The starting design is an antibody Fv modelled against a heme-binding protein from Marinobacter nauticus. Its heavy chain rests on a largely hydrophobic patch, its light chain lies against a charged helix, and both meet the target's C-terminal tail.

Target: MQLVQAAVAKAEALDLKIAVSLASPSGEVVAFVKMHGALLVSVEMSEIKARSAAGLGIDAEVTEKMLDSFPLRVRDGLLRTKSVCLVRGGLPIFYKGALVGGMGVSGGTEEQDLECARESLCSVPDFSTRPI

Starting design: VH: DVQLQESGPSLVKPSQTLSLTCSVTGDSVSTGYWSWIRKFPGNRLEYMGYVYRNLYIDYNPSLKSRISITRDTSKNQYYLDLNSVTTEDTATYYCANGMFRYWGQGTLVTVSA VL: DIVLTQSPATLSVTPGNSVSLSCRASQSISRELHWYQQKSHESPRLLIKYASHRLSGIPSRFRGRGRGTRFRLSINSVETEDFGMYFCQQAYSEPFTFGGGTKLEIK

The predicted pose of the binder on its target:
Amino acid sequence: MQLVQAAVAKAEALDLKIAVSLASPSGEVVAFVKMHGALLVSVEMSEIKARSAAGLGIDAEVTEKMLDSFPLRVRDGLLRTKSVCLVRGGLPIFYKGALVGGMGVSGGTEEQDLECARESLCSVPDFSTRPI
Amino acid sequence: DVQLQESGPSLVKPSQTLSLTCSVTGDSVSTGYWSWIRKFPGNRLEYMGYVYRNLYIDYNPSLKSRISITRDTSKNQYYLDLNSVTTEDTATYYCANGMFRYWGQGTLVTVSA
Amino acid sequence: DIVLTQSPATLSVTPGNSVSLSCRASQSISRELHWYQQKSHESPRLLIKYASHRLSGIPSRFRGRGRGTRFRLSINSVETEDFGMYFCQQAYSEPFTFGGGTKLEIK
């Protein structure tokens, strides 16, 4: 819950209305918050971003580079699932070096969504965006 | 926890391929990130690349045409190949994990005719 | 690539005094900066992650602060074991990059 609180606090500082989802490595949403005024599409996108980061253990930028090495039909097939997302705003969650899930933020620009997620994971002790 | 040990030749001739092995204990190379970093004379550190599971390999763009990182999960080892070396590739080479919580002891590789 | 500029290049200090090392990034990297120490004939040692989070076993005299583009590592009451090289490293995006280092030496 500290992670969600930190992401919302950053969104408030940026004057944003966001949805935040935390997903387990199995893709189960284990925590979710929607700020009053956040759009319905942000709810779904936050979950998809969280699930992609949790399931792959990498962010959207790395996911895109990985998919660029695949045949286009494979890339398209994966992107039609709700388990792979190239929209920025999702980050893997590591706890004491172990992948424990993913965080997805939606409601601002891609850069603002990432900023909320990064501030959360970089500011709470023992959590990180990488296995450090 | 995780321990890493570099091995390979200490001297390589120009134009040859530099090949190093990292032997890992305390964790499996089949999961997580396994990296190579080098330190030049003059104390400049350079990230070379990593392999992530069987999914993705990142190479520093400065090395992309010459570098290859592979792994052998049955031996719990991962490898560095750097092609077409010059004297400018003389450095201490480190394997690292945890980006970069754990480091090997390093191995000096000299490129000289 | 994100360039990290460390200053000063060399810092001479008498044990017992306090020092501050600087690292500046060419663009905002949020808090995604790590500090390493490297003594002669040793591998780099991670001291502080995410600008300010000291690793277990690192003495409390080491303190990091900063975000965005400007970061500092402070060492209060330098001990003889602290002399060596200090590097900052950005973890914001690949390729990861290191600063040029600061040599902490006995005055």

All structures and effects described here are computed, and none has been confirmed by experiment. Numbering runs sequentially along each chain, with no antibody scheme applied. Each candidate is compared with the parent, meaning the best design so far.

On the heavy chain, Y52, L55 and Y56 of CDR-H2 cover the target's L56, I58, V62, K65 and M66. On the light chain, R31 and E32 form salt bridges with the target's helical E119 and R118. Side chains from both chains surround the tail, S128 to I132.

For the binder carrying light R31W, predicted association with the target is disfavored relative to the parent. The CDR-L1 arginine pairs with target E119, whereas tryptophan lies against target C122 and S123. Light Y50 also loses a hydrogen bond to target T129. The added packing apparently cannot repay the lost polar interactions, so R31 stays.

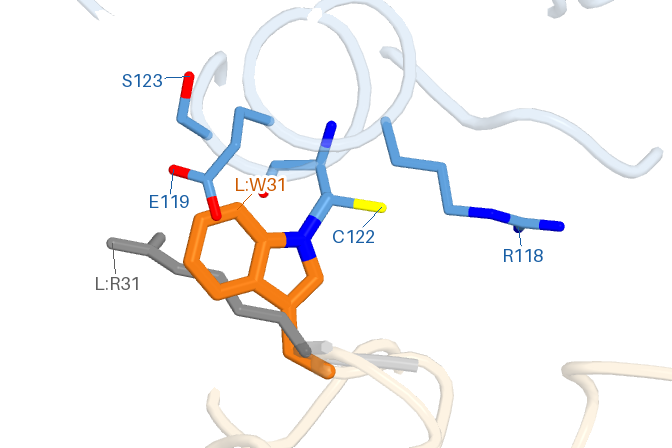
Light R31W near target R118, E119, C122 and S123, with the old side chain gray, the new one orange and target residues blue. The close-ups each come from a single predicted structure, whose polar contacts are dashed; the discussion ignores those that don't recur across predictions.

The heavy G98R candidate seemingly has higher predicted affinity than the parent. Glycine at this CDR-H3 position only grazes target P131 and I132, while arginine donates a hydrogen bond to the backbone of P131. A long donor side chain plausibly helps secure the tail. This candidate becomes the parent.

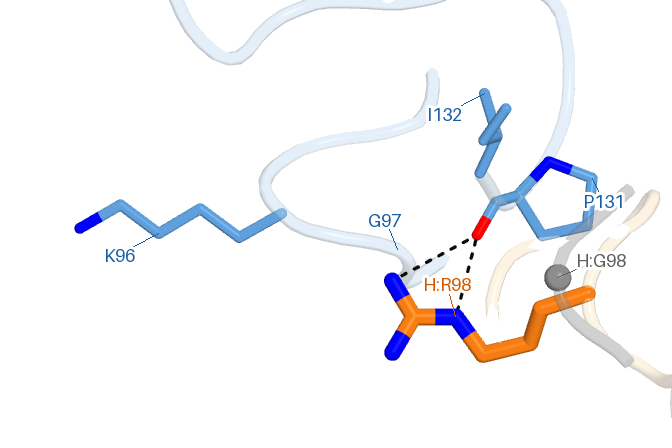
Heavy G98R with target K96, G97, P131 and I132.

Consider heavy M99V/R101Y, which tends to worsen modelled binding. In CDR-H3, methionine lies against target R130 and P131, which the shorter valine hardly reaches, and tyrosine gives up the arginine's contact with target I132. Heavy R98 picks up contact with I132 but loses its hydrogen bond to P131. A looser hold on the tail is the likely cost, though neither substitution can be singled out.

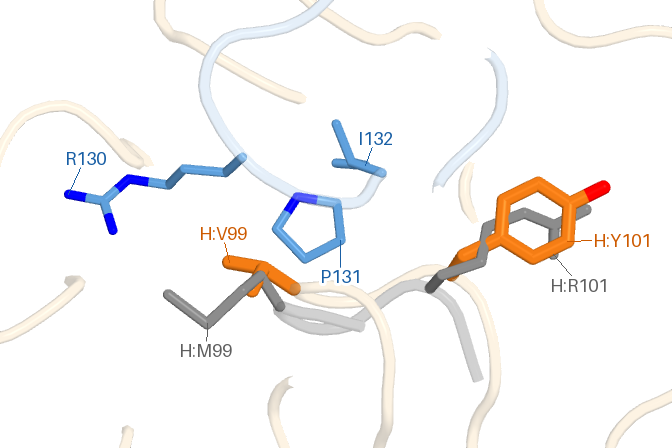
Heavy M99V/R101Y with target R130, P131 and I132.

From what the model says, heavy R101Y/light Y50W likely diminishes binding. This time heavy Y101 keeps contact with target I132. In CDR-L2, light W50 still covers target C122 and S128, but loses the tyrosine's packing on I132 and its hydrogen bonds to target T129. Heavy Y33 and Y52 gain contacts, yet the pair is dropped. The bulkier indole may fit poorly beside the tail, although the heavy substitution could also be responsible.

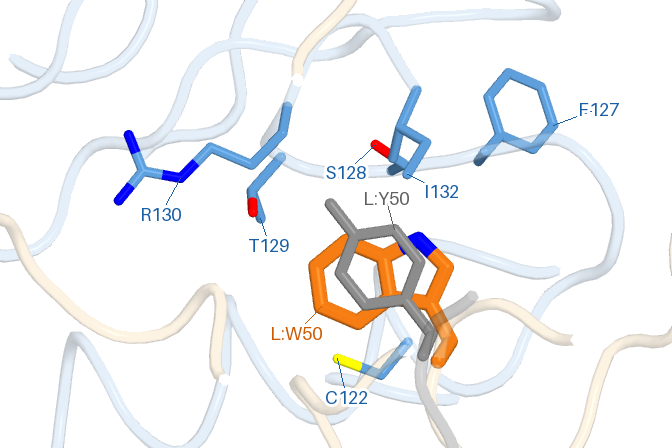
Light Y50W with target C122, F127, S128, T129, R130 and I132.

With heavy L55W/R98G, computed association is less favorable than the parent's. Tryptophan keeps the leucine's contact with target M66 and adds target L56, while the return to glycine removes the hydrogen bond to target P131. Since arginine alone outperforms glycine here, the reversion is the natural suspect.

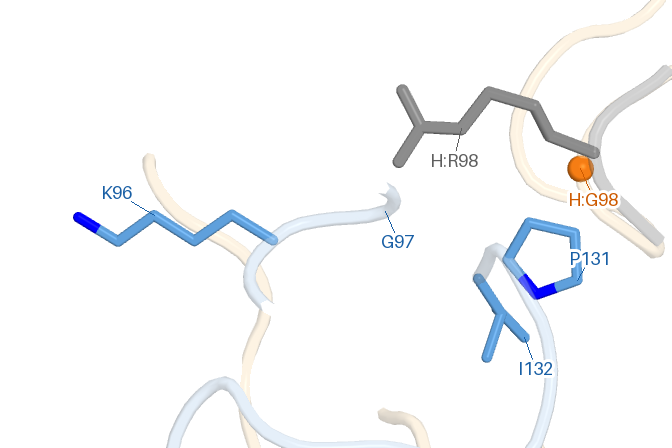
Heavy R98G with target K96, G97, P131 and I132.

Predicted affinity for the heavy Y50F/R101K candidate appears lower than the parent's. Heavy Y50 in CDR-H2 only brushes target V62, and phenylalanine makes no lasting contact. Lysine preserves the charge of R101 but not its packing on target I132. Heavy Y33 gains a hydrogen bond to the backbone of target G57, so these small changes explain the result only partly.

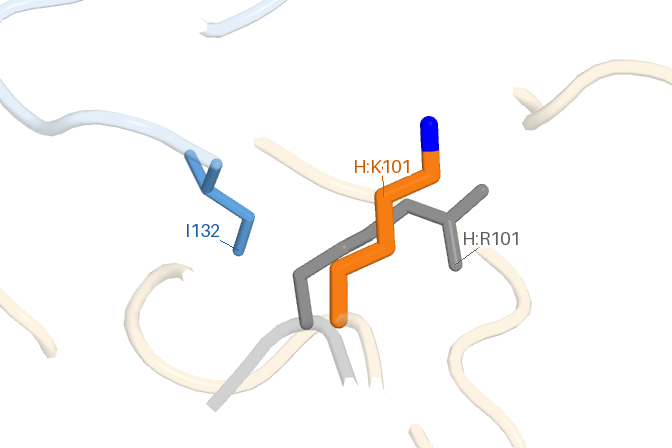
Heavy R101K with target I132.

Take heavy Y52F, which tends to weaken predicted binding. Both rings sit against target I58, but only tyrosine can hydrogen bond to the backbone of target L56. Because the substitution removes just the hydroxyl, it is good evidence that this bond matters. Y52 is retained.

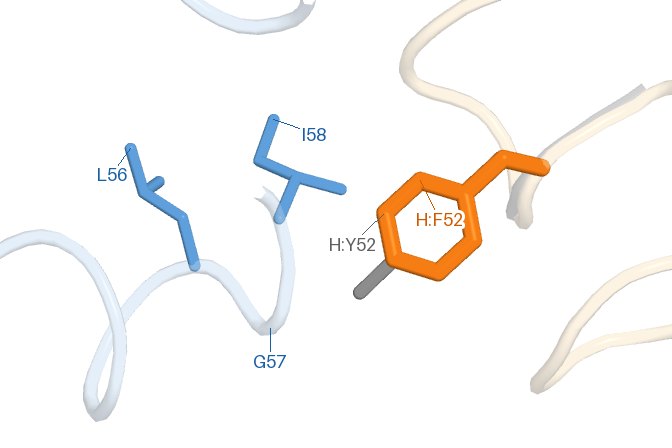
Heavy Y52F with target L56, G57 and I58.

According to the model, heavy Y33F likely enhances binding. In the parent, this CDR-H1 tyrosine rests on target P131, without the hydrogen bond to G57 it makes in the starting design. Phenylalanine contacts both P131 and target I58, and a plain ring probably suits these nonpolar neighbors better than one with an unpaired hydroxyl. Light H53 also gains a hydrogen bond to the backbone of target C122, and the light Y92 backbone gains one to target R130. F33 joins R98 in the parent.

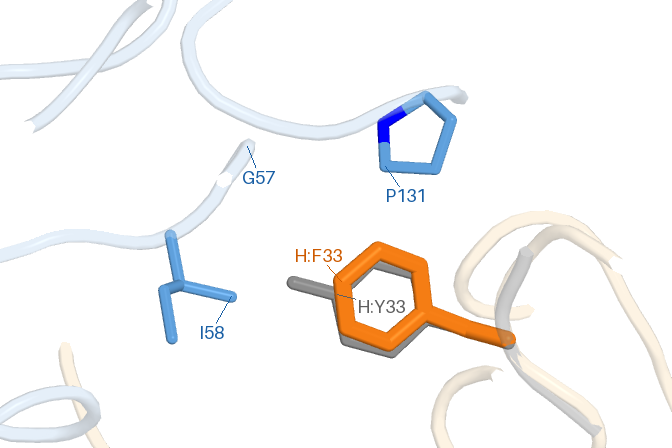
Heavy Y33F with target G57, I58 and P131.

For heavy L55M/R98N, predicted association is disfavored relative to the parent. Methionine adds target L56 to the existing M66 contact. Asparagine still touches target P131 but makes no hydrogen bond to its backbone, perhaps because it is too short, and heavy M99 loses its own P131 contact. Again, extra packing at heavy 55 does not rescue a candidate lacking R98.

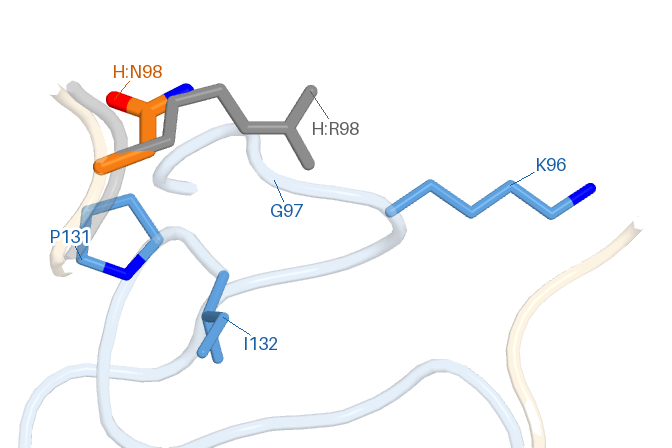
Heavy R98N with target K96, G97, P131 and I132.

The light S30Q/Y50H candidate seems to have higher computed affinity than the parent. Serine in CDR-L1 scarcely reaches target R118, whereas the longer glutamine lies against target E115 and R118, hydrogen bonding to the E115 backbone and to R118. Histidine stays on target C122 and S128 and hydrogen bonds to S128, giving up the tyrosine's contacts with T129, R130 and I132. The light H53 bond to C122 and a salt bridge from light R67 to target E119 also disappear.

Glutamine's new hold on the helix is an appealing explanation, but the pair is never separated. Since H50 also sheds the tail contacts that W50 loses, those contacts are evidently dispensable in this combination. Both substitutions pass into the parent.

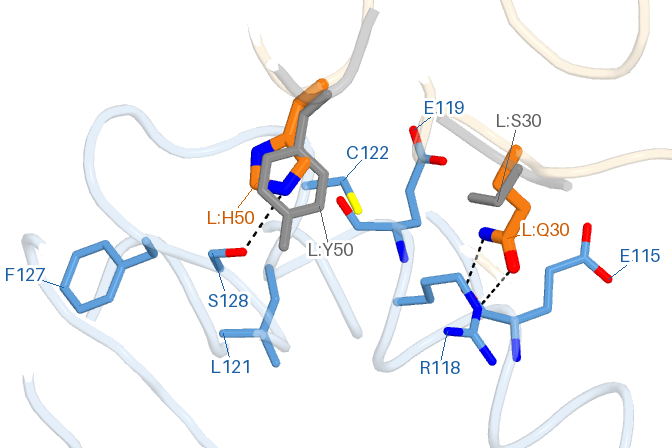
Light S30Q/Y50H with target E115, R118, E119, L121, C122, F127 and S128.

Now consider heavy R98E/light S93R, which tends to reduce modelled binding. In CDR-L3, serine is hardly in contact with target R130, while arginine finds a salt bridge with target E61. Light R67 also regains E119. Heavy E98, however, keeps only the packing on target P131, losing the hydrogen bond to its backbone and a backbone-to-backbone bond with I132. A carboxylate cannot donate to a carbonyl, which may outweigh both salt bridges.

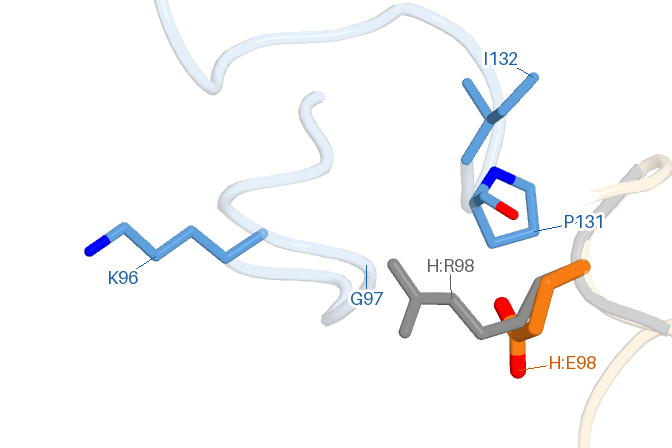
Heavy R98E with target K96, G97, P131 and I132.

Going by the model, heavy L55F/light Y92L likely has little effect on binding. Phenylalanine takes over the contact with target M66. Leucine in CDR-L3 lies against target R118 as tyrosine does, and the backbone hydrogen bond to target R130 survives. Light R31 adds contact with C122 and light R67 regains E119, with no clear net benefit. Both positions seem tolerant, unless their effects cancel, and the parent is unchanged.

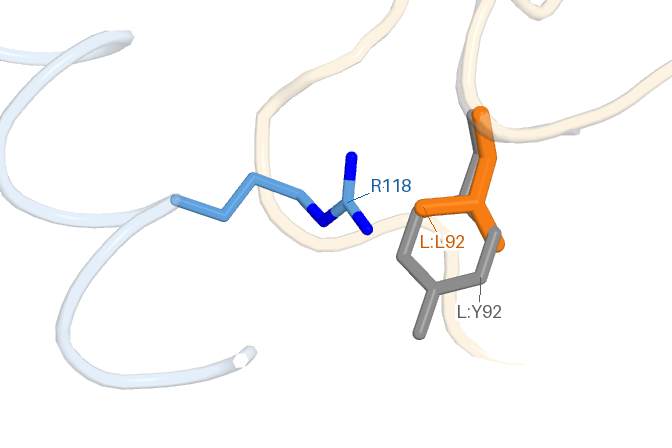
Light Y92L with target R118.

For the binder carrying heavy Y52E/R98K, predicted association is strongly disfavored relative to the parent. Glutamate loses the hydrogen bond to target L56 and hardly touches I58, and heavy L55 comes away from target M66. Lysine still contacts target P131, but bonds to the backbone of target G97 in place of the parent's bonds to P131 and I132. New hydrogen bonds from heavy R53 and N54 do not compensate, probably because the hydrophobic patch and the tail are disturbed together.

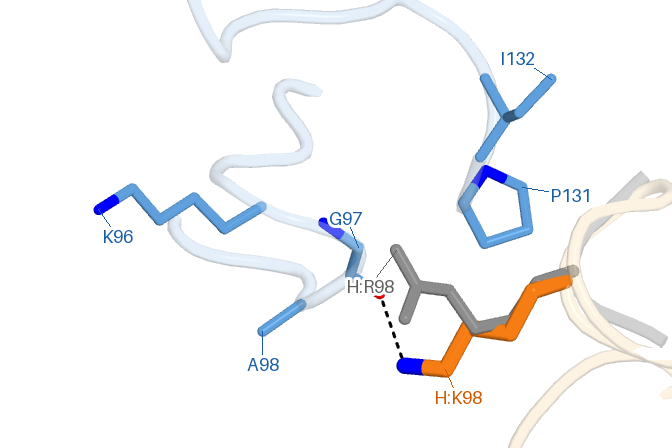
Heavy R98K with target K96, G97, A98, P131 and I132.

The heavy Y52R/L55F candidate appears to have far lower predicted affinity than the parent. Arginine keeps a hydrogen bond to the target L56 backbone but loses the packing on I58, and F55 shifts from target M66 to F70. Heavy Y56 leaves target V62 and K65, and light K49 loses its bond to target I132, although heavy F33 and R98 each gain a contact. Since L55F is tolerated alongside light Y92L, suspicion falls mainly on Y52R. Taken with Y52F, this suggests that the position needs both ring and hydroxyl.

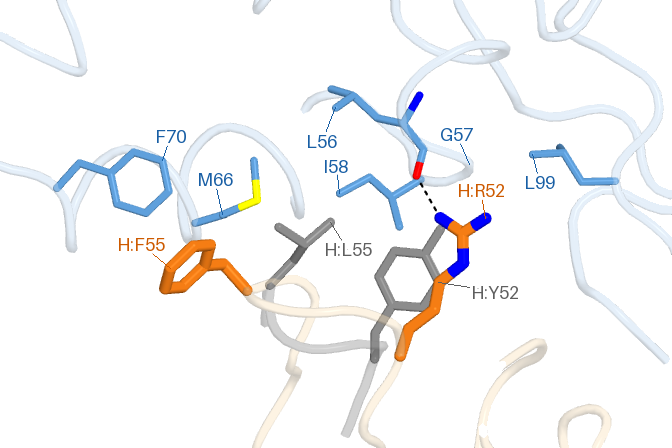
Heavy Y52R/L55F with target L56, G57, I58, M66, F70 and L99.

The best design overall carries heavy Y33F/G98R and light S30Q/Y50H. It is predicted to bind far better than the starting design, with a confidently modelled interface.

Final design: VH: DVQLQESGPSLVKPSQTLSLTCSVTGDSVSTGFWSWIRKFPGNRLEYMGYVYRNLYIDYNPSLKSRISITRDTSKNQYYLDLNSVTTEDTATYYCANRMFRYWGQGTLVTVSA VL: DIVLTQSPATLSVTPGNSVSLSCRASQSIQRELHWYQQKSHESPRLLIKHASHRLSGIPSRFRGRGRGTRFRLSINSVETEDFGMYFCQQAYSEPFTFGGGTKLEIK

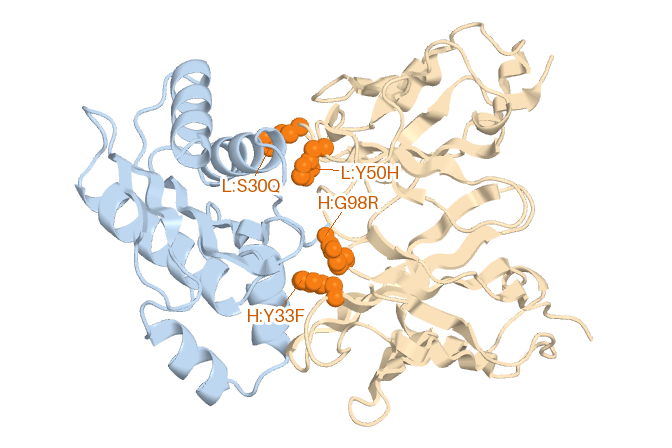
The final complex, with the target pale blue, the binder pale orange and side chains that differ from the start as orange spheres.

At the target's tail, the predictions favor a long donor for the P131 backbone, supplied by heavy R98, and a plain aromatic ring between I58 and P131, supplied by heavy F33. Heavy M99 and light E94 and F96 surround target R130, while light H34, L46 and K49 enclose I132. On the hydrophobic patch, they favor tyrosine at heavy 52, with heavy Y56 and a hydrophobic residue at heavy 55 covering V62 and M66. Along the charged helix, they favor polar partners: light R31 for E119, light E32 for R118 and, as a pair, light Q30 and H50 for E115, R118 and S128.

The predictions argue against removing the hydroxyl from heavy Y52 or putting a charge there, and against trading light R31's salt bridge for bulk. Replacing heavy R98, M99 or R101 also looks unpromising, though that evidence comes from paired substitutions.